Engineer: An arginine in one of the target's helices touches both ends of this two-helix minibinder. The target is Si:dkey-9i23.4 from Cypriniformes, possibly just one domain of it.

Target sequence: MWKAGSIGVLLVLLFGSGNFFKMERGFHAGGVNATEKCSMPKACDVPGFSDWFRVGQRCVKYFSSRLNFTEAEFSCRTKAPRAHLVSVHNSQDNSNLLCIVKKFNPKSLRIWLGAYELFQSGEFFWLDGSFWNFNQWVPGEPNHMYTYTEECVEMNWREIGKWNDATCSVKKSFICAFKRKEFMEIRSE

Starting binder: MAKISEDEREELESRIRRFQRLRSKYEKELKEAKGNSEEAKLLEKKIKSIDRLIQMYRAQLNQ

In silico complex, binder last:
């Protein structure tokens, strides 16, 4: 009879089926899959906005000013016509935004996204009016743990590239976005 | 002074009307929730959230 299984059983008990999964995931999750490496998106092709980046159907730009959610949204309107806090519609766009934040402020990654939740309802809206068709929540979020009005959404709390509900009055850096098509219509006038 | 287009104005006003309708739905539910204070408190907070969102859209109309 294998009594190396006594040591193996002890290891299994210390790492039990649940704990063992966590330790194995810890080994894999703690490894080399950090978002160290990413391809920057191409520059925006709208005249006058070459310092913005093309992400999906939008041009976007990171701003390091730390503003609350409402101030950040209003600030976006001063940066470009029809600009809003950024919306995100697929995993590629999410990765492109993370790349931008890492390039311009690698030491302070938390940013506002242009999302708003009706108090603890699970009903989310993009401020730019686009469909709510994608999310990248930290596992277990939104959890509505407290008590404060956490109606706003940030990226890069706890897990890089992932989203969390947050108190809207907190000051954070942010990304502004405008649709290329809608901006071009304004400029033609 | 940048002006919003007629189409953009109509789009923003349509968003406000949609949220005003949602607000009205919650107000009706709030009236029917009397006697259930936890449900009523949740509905009141949802209404406040909608009001903040409507205010934000109205500010866009005025820019």
């Amino acid at each position: 009879m294998w009594k190396a299984g006594s040591i193996g059983v002890l290891l299994v008990l210390l790492f039990g089926s649940g704990n063992f999964f966590k330790m194995e995931r810890g080994f894999h999750a703690g490894g080399v899959n950090a978002t160290e490496k990413c391809s920057m998106p191409k520059a925006c092709d709208v005249p006058g906005f070459s310092d913005w980046f093309r992400v999906g159907q939008r041009c976007v730009k990171y701003f390091s000013s730390r503003l609350n959610f409402t101030e950040a949204e209003f600030s976006c309107r001063t940066k470009a016509p029809r600009a809003h806090l950024v919306s995100v519609h697929n995993s590629q766009d999410n990765s492109n935004l993370l790349c931008i934040v890492k390039k311009f402020n690698p030491k302070s990654l938390r940013i506002w996204l242009g999302a708003y939740e009706l108090f603890q309802s699970g009903e989310f809206f993009w401020l730019d009016g686009s469909f709510w068709n994608f999310n990248q929540w930290v596992p277990g979020e939104p959890n509505h743990m407290y008590t404060y009005t956490e109606e706003c959404v940030e990226m890069n709390w706890r897990e890089i590239g992932k989203w969390n509900d947050a108190t809207c009055s907190v000051k954070k850096s942010f990304i502004c976005a405008f649709k290329r098509k809608e901006f071009m219509e304004i400029r033609s006038e | 002074m940048a002006k919003i287009s007629e189409d953009e104005r109509e789009e923003l006003e349509s968003r406000i009307r949609r949220f005003q309708r949602l607000r009205s739905k919650y107000e009706k539910e709030l009236k029917e929730a009397k006697g259930n204070s936890e449900e009523a408190k949740l509905l009141e907070k949802k209404i406040k959230s909608i009001d903040r969102l409507i205010q934000m859209y109205r500010a866009q109309l005025n820019q």

Analyst: That is Arg77. The binder's first helix meets it and the target's Arg82, while the second runs from the target's Phe119 past Tyr116 to Phe74. All the complexes are modelled, so every binding outcome is a prediction rather than a measurement.

Engineer: What does the substitution E8Q do in the first helix?

Analyst: Predicted binding is weaker. The binder's Glu8 forms salt bridges with the target's Arg77 and Arg82, whereas the glutamine variant has no reliable pose. Glutamine keeps the size but drops the charge, which suggests these arginines want an acidic partner.

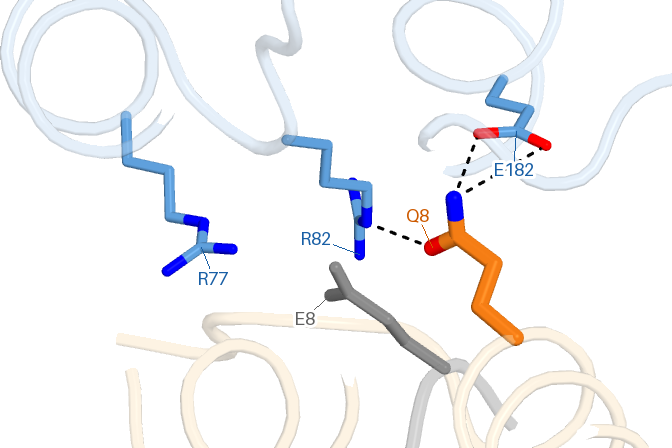
E8Q beside the target's Arg77 and Arg82, with the old side chain gray, the new one orange and target residues blue. In every panel, a dashed line is a polar contact in that particular model; the description keeps to bonds found in a majority of the models.

Engineer: How about E8A/Y26F/L42F?

Analyst: The modelled interface deteriorates, and the pose is uncertain. Alanine cannot form Glu8's salt bridges, Phe26 lacks the hydroxyl for a hydrogen bond to the target's Glu123, and Phe42 adds bulk where leucine meets the target's Phe119. Their effects cannot be separated.

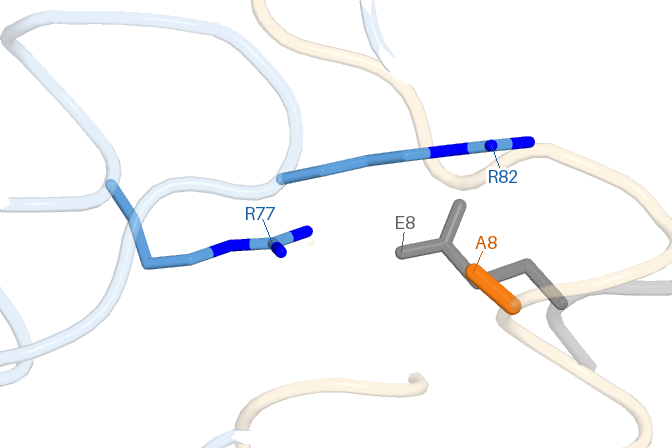
E8A overlaid on the earlier pose, near the target's Arg77 and Arg82.

Engineer: And A2I/L22I?

Analyst: Predicted binding is stronger, making this the running best. In the binder's opening loop, Ala2 has no stable contact, but isoleucine reaches the target's Thr78 through Pro81. Position 22 loses its faint contacts, and the binder's Glu11 gains a salt bridge to Arg82. The added nonpolar packing plausibly helps, though neither substitution is tested alone.

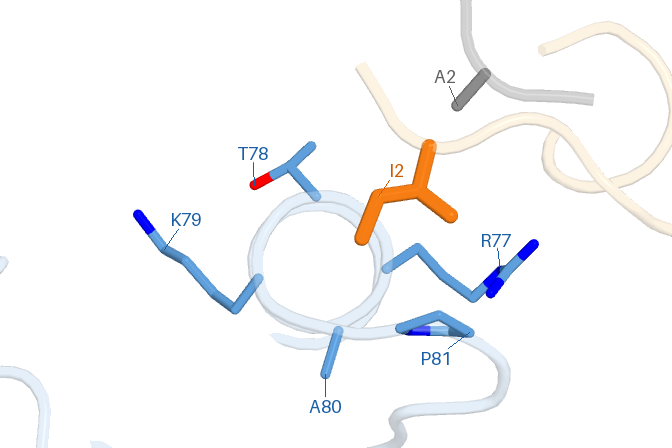
A2I by the target's Arg77 through Pro81, with the old binder overlaid on the new pose.

Engineer: What follows from Y57W in the second helix?

Analyst: Predicted binding is much weaker. The binder's Tyr57 hydrogen-bonds to the backbone of the target's Leu127, and with tryptophan no dependable pose emerges. The larger ring probably cannot put a donor where the hydroxyl sits.

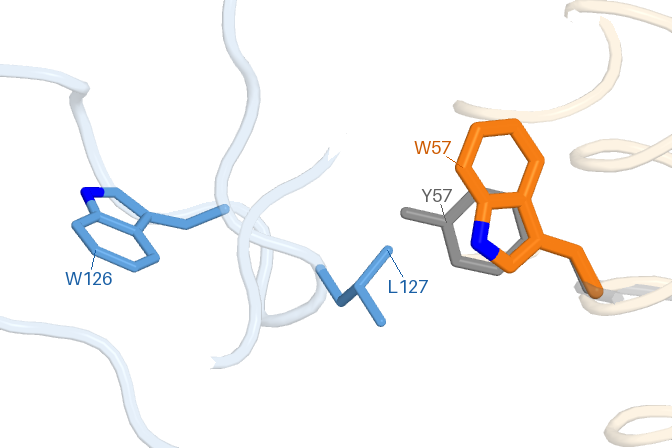
Y57W overlaid on the earlier pose, near the target's Trp126 and Leu127.

Engineer: What about I50A, in that same helix?

Analyst: The modelled interface improves greatly, and Ala50 joins the running best. Isoleucine rests against the target's Leu118, which alanine only grazes, and the binder's Met56 loses contact with Phe74. Those losses don't explain the gain. Perhaps a smaller side chain lets the helix sit more comfortably.

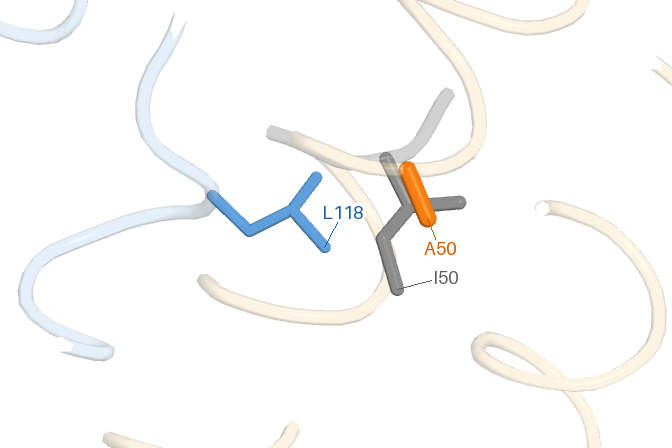
I50A next to the target's Leu118.

Engineer: How does L42A/K46R fare?

Analyst: Predicted binding is essentially unchanged, so the running best stays. Ala42 gives up most of leucine's contact with the target's Phe119. Arg46 keeps lysine's packing on Phe119 and Ser121 and adds hydrogen bonds to the backbone of Phe119 and Gln120. The loss and gain may cancel.

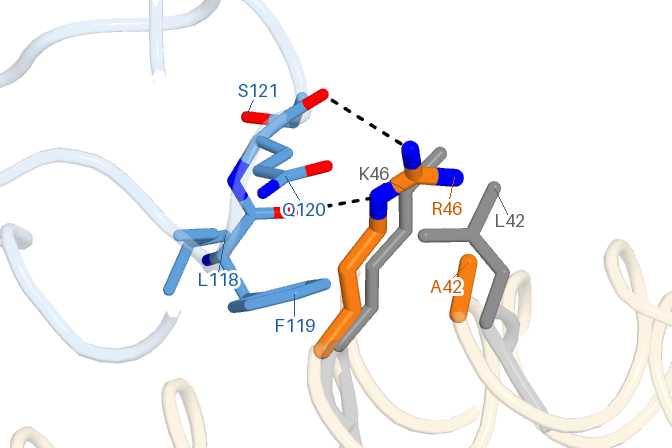
L42A/K46R along the target's Leu118 through Ser121.

Engineer: And S49V?

Analyst: The modelled interface deteriorates sharply, leaving no trustworthy pose. The binder's Ser49 nestles against the target's Leu118 and Phe119, hydrogen-bonding to Tyr116, Glu151 and the Phe119 backbone. Valine is branched and has no hydroxyl, so it likely suits this close, polar spot poorly.

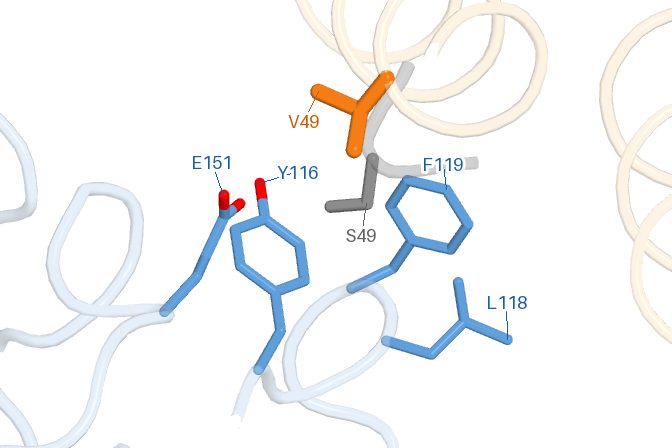
S49V among the target's Tyr116, Leu118, Phe119 and Glu151.

Engineer: What happens with K45W/K46Y/Q60E?

Analyst: Predicted binding is far weaker, and the binder's placement is unclear. Both lysines lie against the target's Phe119, where rigid rings might crowd the loop. Gln60 hydrogen-bonds to the target's Glu73, which glutamate could repel. Any of these could be responsible.

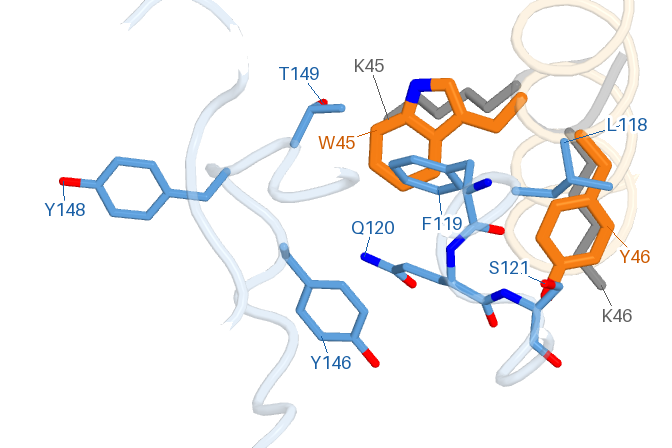
K45W/K46Y overlaid on the earlier pose, near the target's Leu118 through Ser121.

Engineer: Back in the first helix, what does E11H do?

Analyst: The modelled interface deteriorates. Histidine trades Glu11's salt bridge with the target's Arg82 for packing there and a hydrogen bond to His84. The binder's Asp7 picks up a bridge to Arg82, but Ile2 leaves Ala80 and Pro81. Glutamate seems to seat this end better, despite the target's like-charged Glu182 nearby.

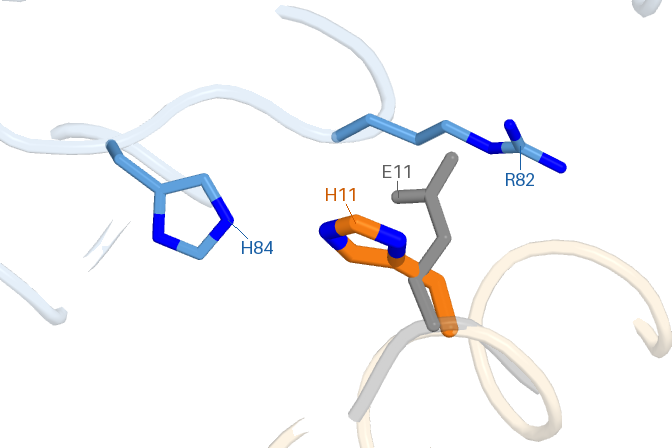
E11H by the target's Arg82 and His84, with the old binder overlaid on the new pose.

Engineer: What about L42I/R52F/A59T/Q60L, all in the second helix?

Analyst: The modelled interface improves, and all four enter the running best. Phe52 exchanges arginine's salt bridge with the target's Glu151 for packing on Phe69 and Tyr116. Leu60 loses the hydrogen bond to Glu73 but still covers Phe74 and Arg77. Ile42 stays on Phe119, and Thr59 on Phe74. This aromatic-rich surface appears to welcome nonpolar partners, though the credit belongs to the set.

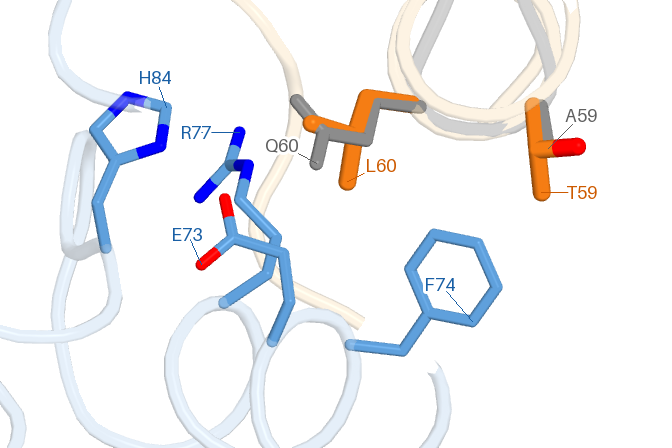
A59T/Q60L near the target's Glu73, Phe74 and Arg77.

Engineer: How does K3W/D7A/R18N/Y26K compare?

Analyst: Much weaker binding is predicted. Arg18 lies on the target's Phe125, while the other three original residues only brush the target. None of the replacements holds a contact, and the binder's Ile2 slips off Ala80 and Pro81. Light contacts may matter collectively.

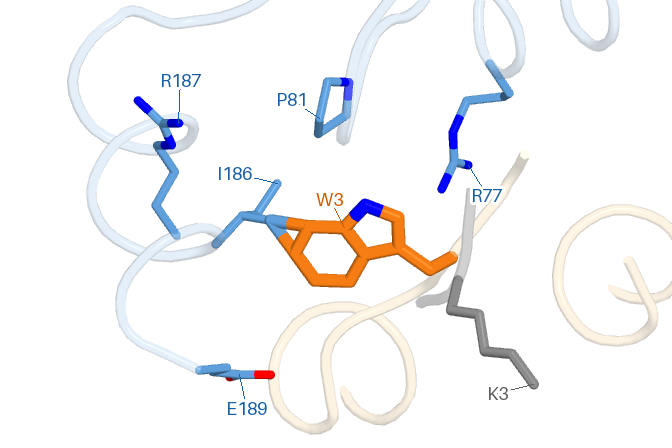
K3W with the target's Arg77 and Pro81.

Engineer: And E8V?

Analyst: The modelled interface deteriorates badly. Valine still touches the target's Arg82, but the salt bridge to Arg77 goes, as does the hydrogen bond from the binder's Ser5 to Arg82. As with glutamine, the missing charge is the likely cause.

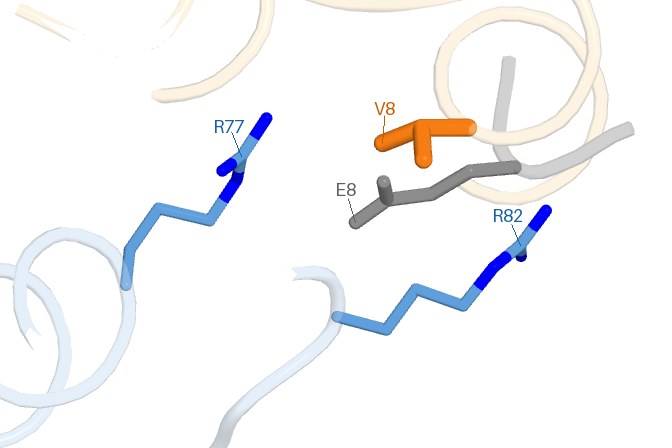
E8V beside the target's Arg77 and Arg82.

Engineer: What comes of K3R/E8G/F52R?

Analyst: Predicted binding ends up far weaker. Arg3 finds no lasting partner, and Gly8 hardly reaches the target's arginines. Arg52 regains the bridge to Glu151 but abandons Phe69 and Tyr116. Losing Glu8 fits the earlier trials, although this one cannot isolate it.

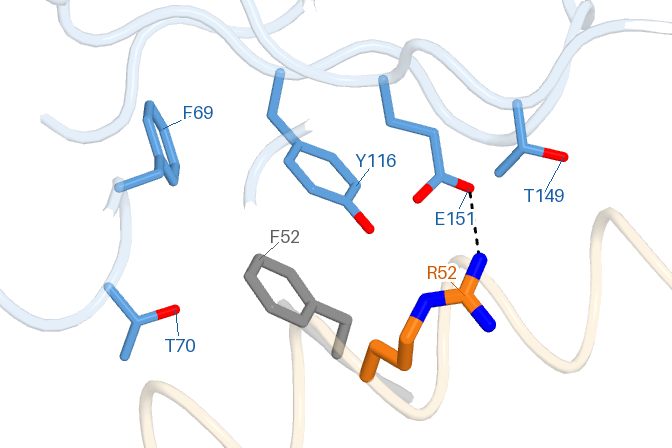
F52R near the target's Phe69, Tyr116 and Glu151.

Engineer: What about E11F/R15F/I42E/F52L?

Analyst: There is a large deterioration in the modelled interface. Phe11 lies on the target's Asp128 and Gly129 instead of pairing with Arg82. Phe15 loses arginine's hydrogen bonds to the backbone of Leu127 and Asp128, Glu42 leaves Phe119, and Leu52 keeps Tyr116 but not Phe69. Polar links and packing vanish together, so the cause is unresolved.

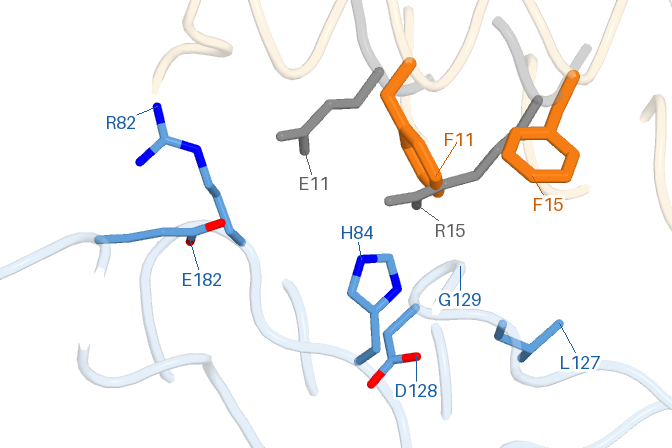
E11F/R15F near the target's Arg82, Leu127, Asp128 and Gly129.

Engineer: What does Q63M do at the binder's tail?

Analyst: It gives stronger predicted binding and is carried forward. In the running best, Gln63 no longer holds a contact, whereas methionine settles on the target's Phe74 and Arg77. Its flexible, nonpolar chain probably extends the packing beside the binder's Leu60.

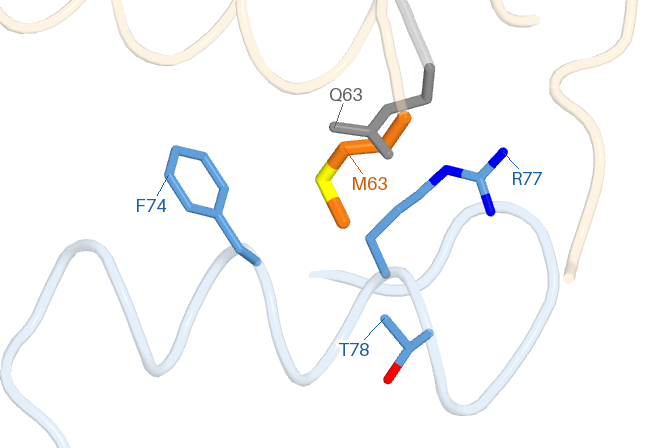
Q63M by the target's Phe74, Arg77 and Thr78.

Engineer: And F19H/I22R/K45F/S49V?

Analyst: The modelled interface deteriorates severely, with no credible pose. The binder's Phe19 and Ile22 both contact the target's Leu118, a poor neighbour for polar replacements, and Lys45 lies on Phe119. S49V alone is already very damaging, so this says little about the others.

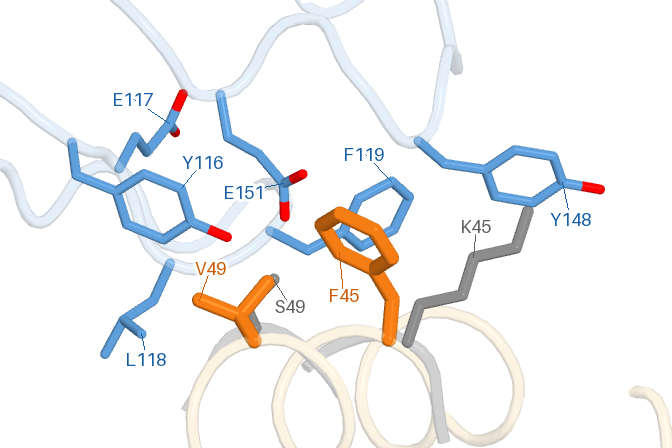
K45F/S49V overlaid on the earlier pose, near the target's Tyr116, Phe119 and Glu151.

Engineer: How does K3P/K46R/M56I fare?

Analyst: Predicted binding is stronger, and all three are kept. Lys3 only skims the target's Arg77, but with proline the backbone hydrogen-bonds to it. Arg46 again binds the backbone of Phe119 and Gln120. Ile56 retains Thr70 and Phe74 while giving up methionine's contacts with Phe69, Glu73 and Leu127. The new hydrogen bonds may outweigh that loss, but no substitution is isolated.

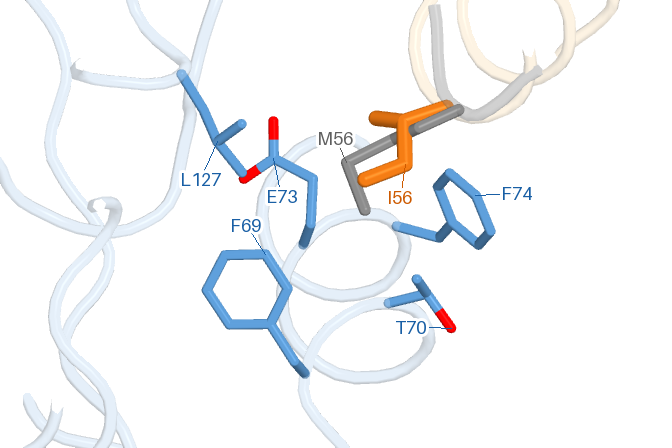
M56I among the target's Phe69, Thr70, Glu73, Phe74 and Leu127.

Engineer: Which design is best overall?

Analyst: That one, with a confidently modelled interface and far stronger predicted binding than the start. It carries A2I/K3P/L22I/L42I/K46R/I50A/R52F/M56I/A59T/Q60L/Q63M.

Final binder: MIPISEDEREELESRIRRFQRIRSKYEKELKEAKGNSEEAKILEKRIKSADFLIQIYRTLLNM

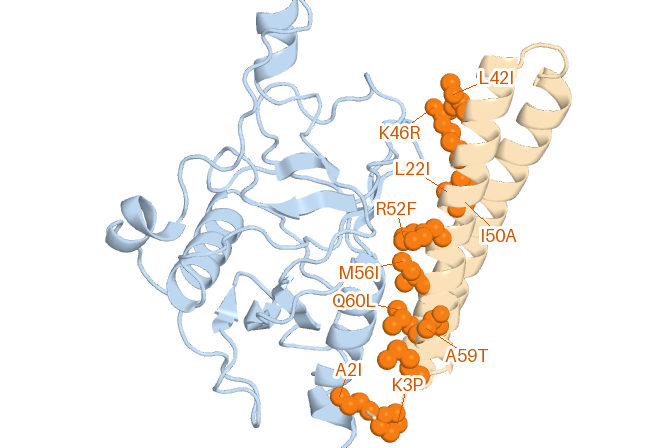
The whole final complex, with the target pale blue, the binder pale orange and side chains that differ from the start as orange spheres.

Engineer: So what does this target want from a binder?

Analyst: The predictions favor glutamates at binder positions 8 and 11, facing the target's Arg77 and Arg82. They favor small residues near the target's Leu118, with serine at 49 for hydrogen bonding and alanine at 50. Tyrosine at 57 suits the Leu127 backbone, and methionine at 63 suits Phe74 and Arg77.

With less certainty, because the evidence comes from combined substitutions, they favor the binder's Phe52, Ile56 and Leu60 over the target's Phe69, Tyr116 and Phe74 surface, Ile2 against Ala80 and Pro81, and Pro3 beside Arg77. The same goes for arginines at 15 and 46, which bind the backbone of target loops.

The modelled outcomes argue against removing either of those glutamates, putting valine at 49, keeping bulky isoleucine at 50 or enlarging Tyr57 to tryptophan. Aromatic residues at 45 and 46 are also suspect, though never tried alone.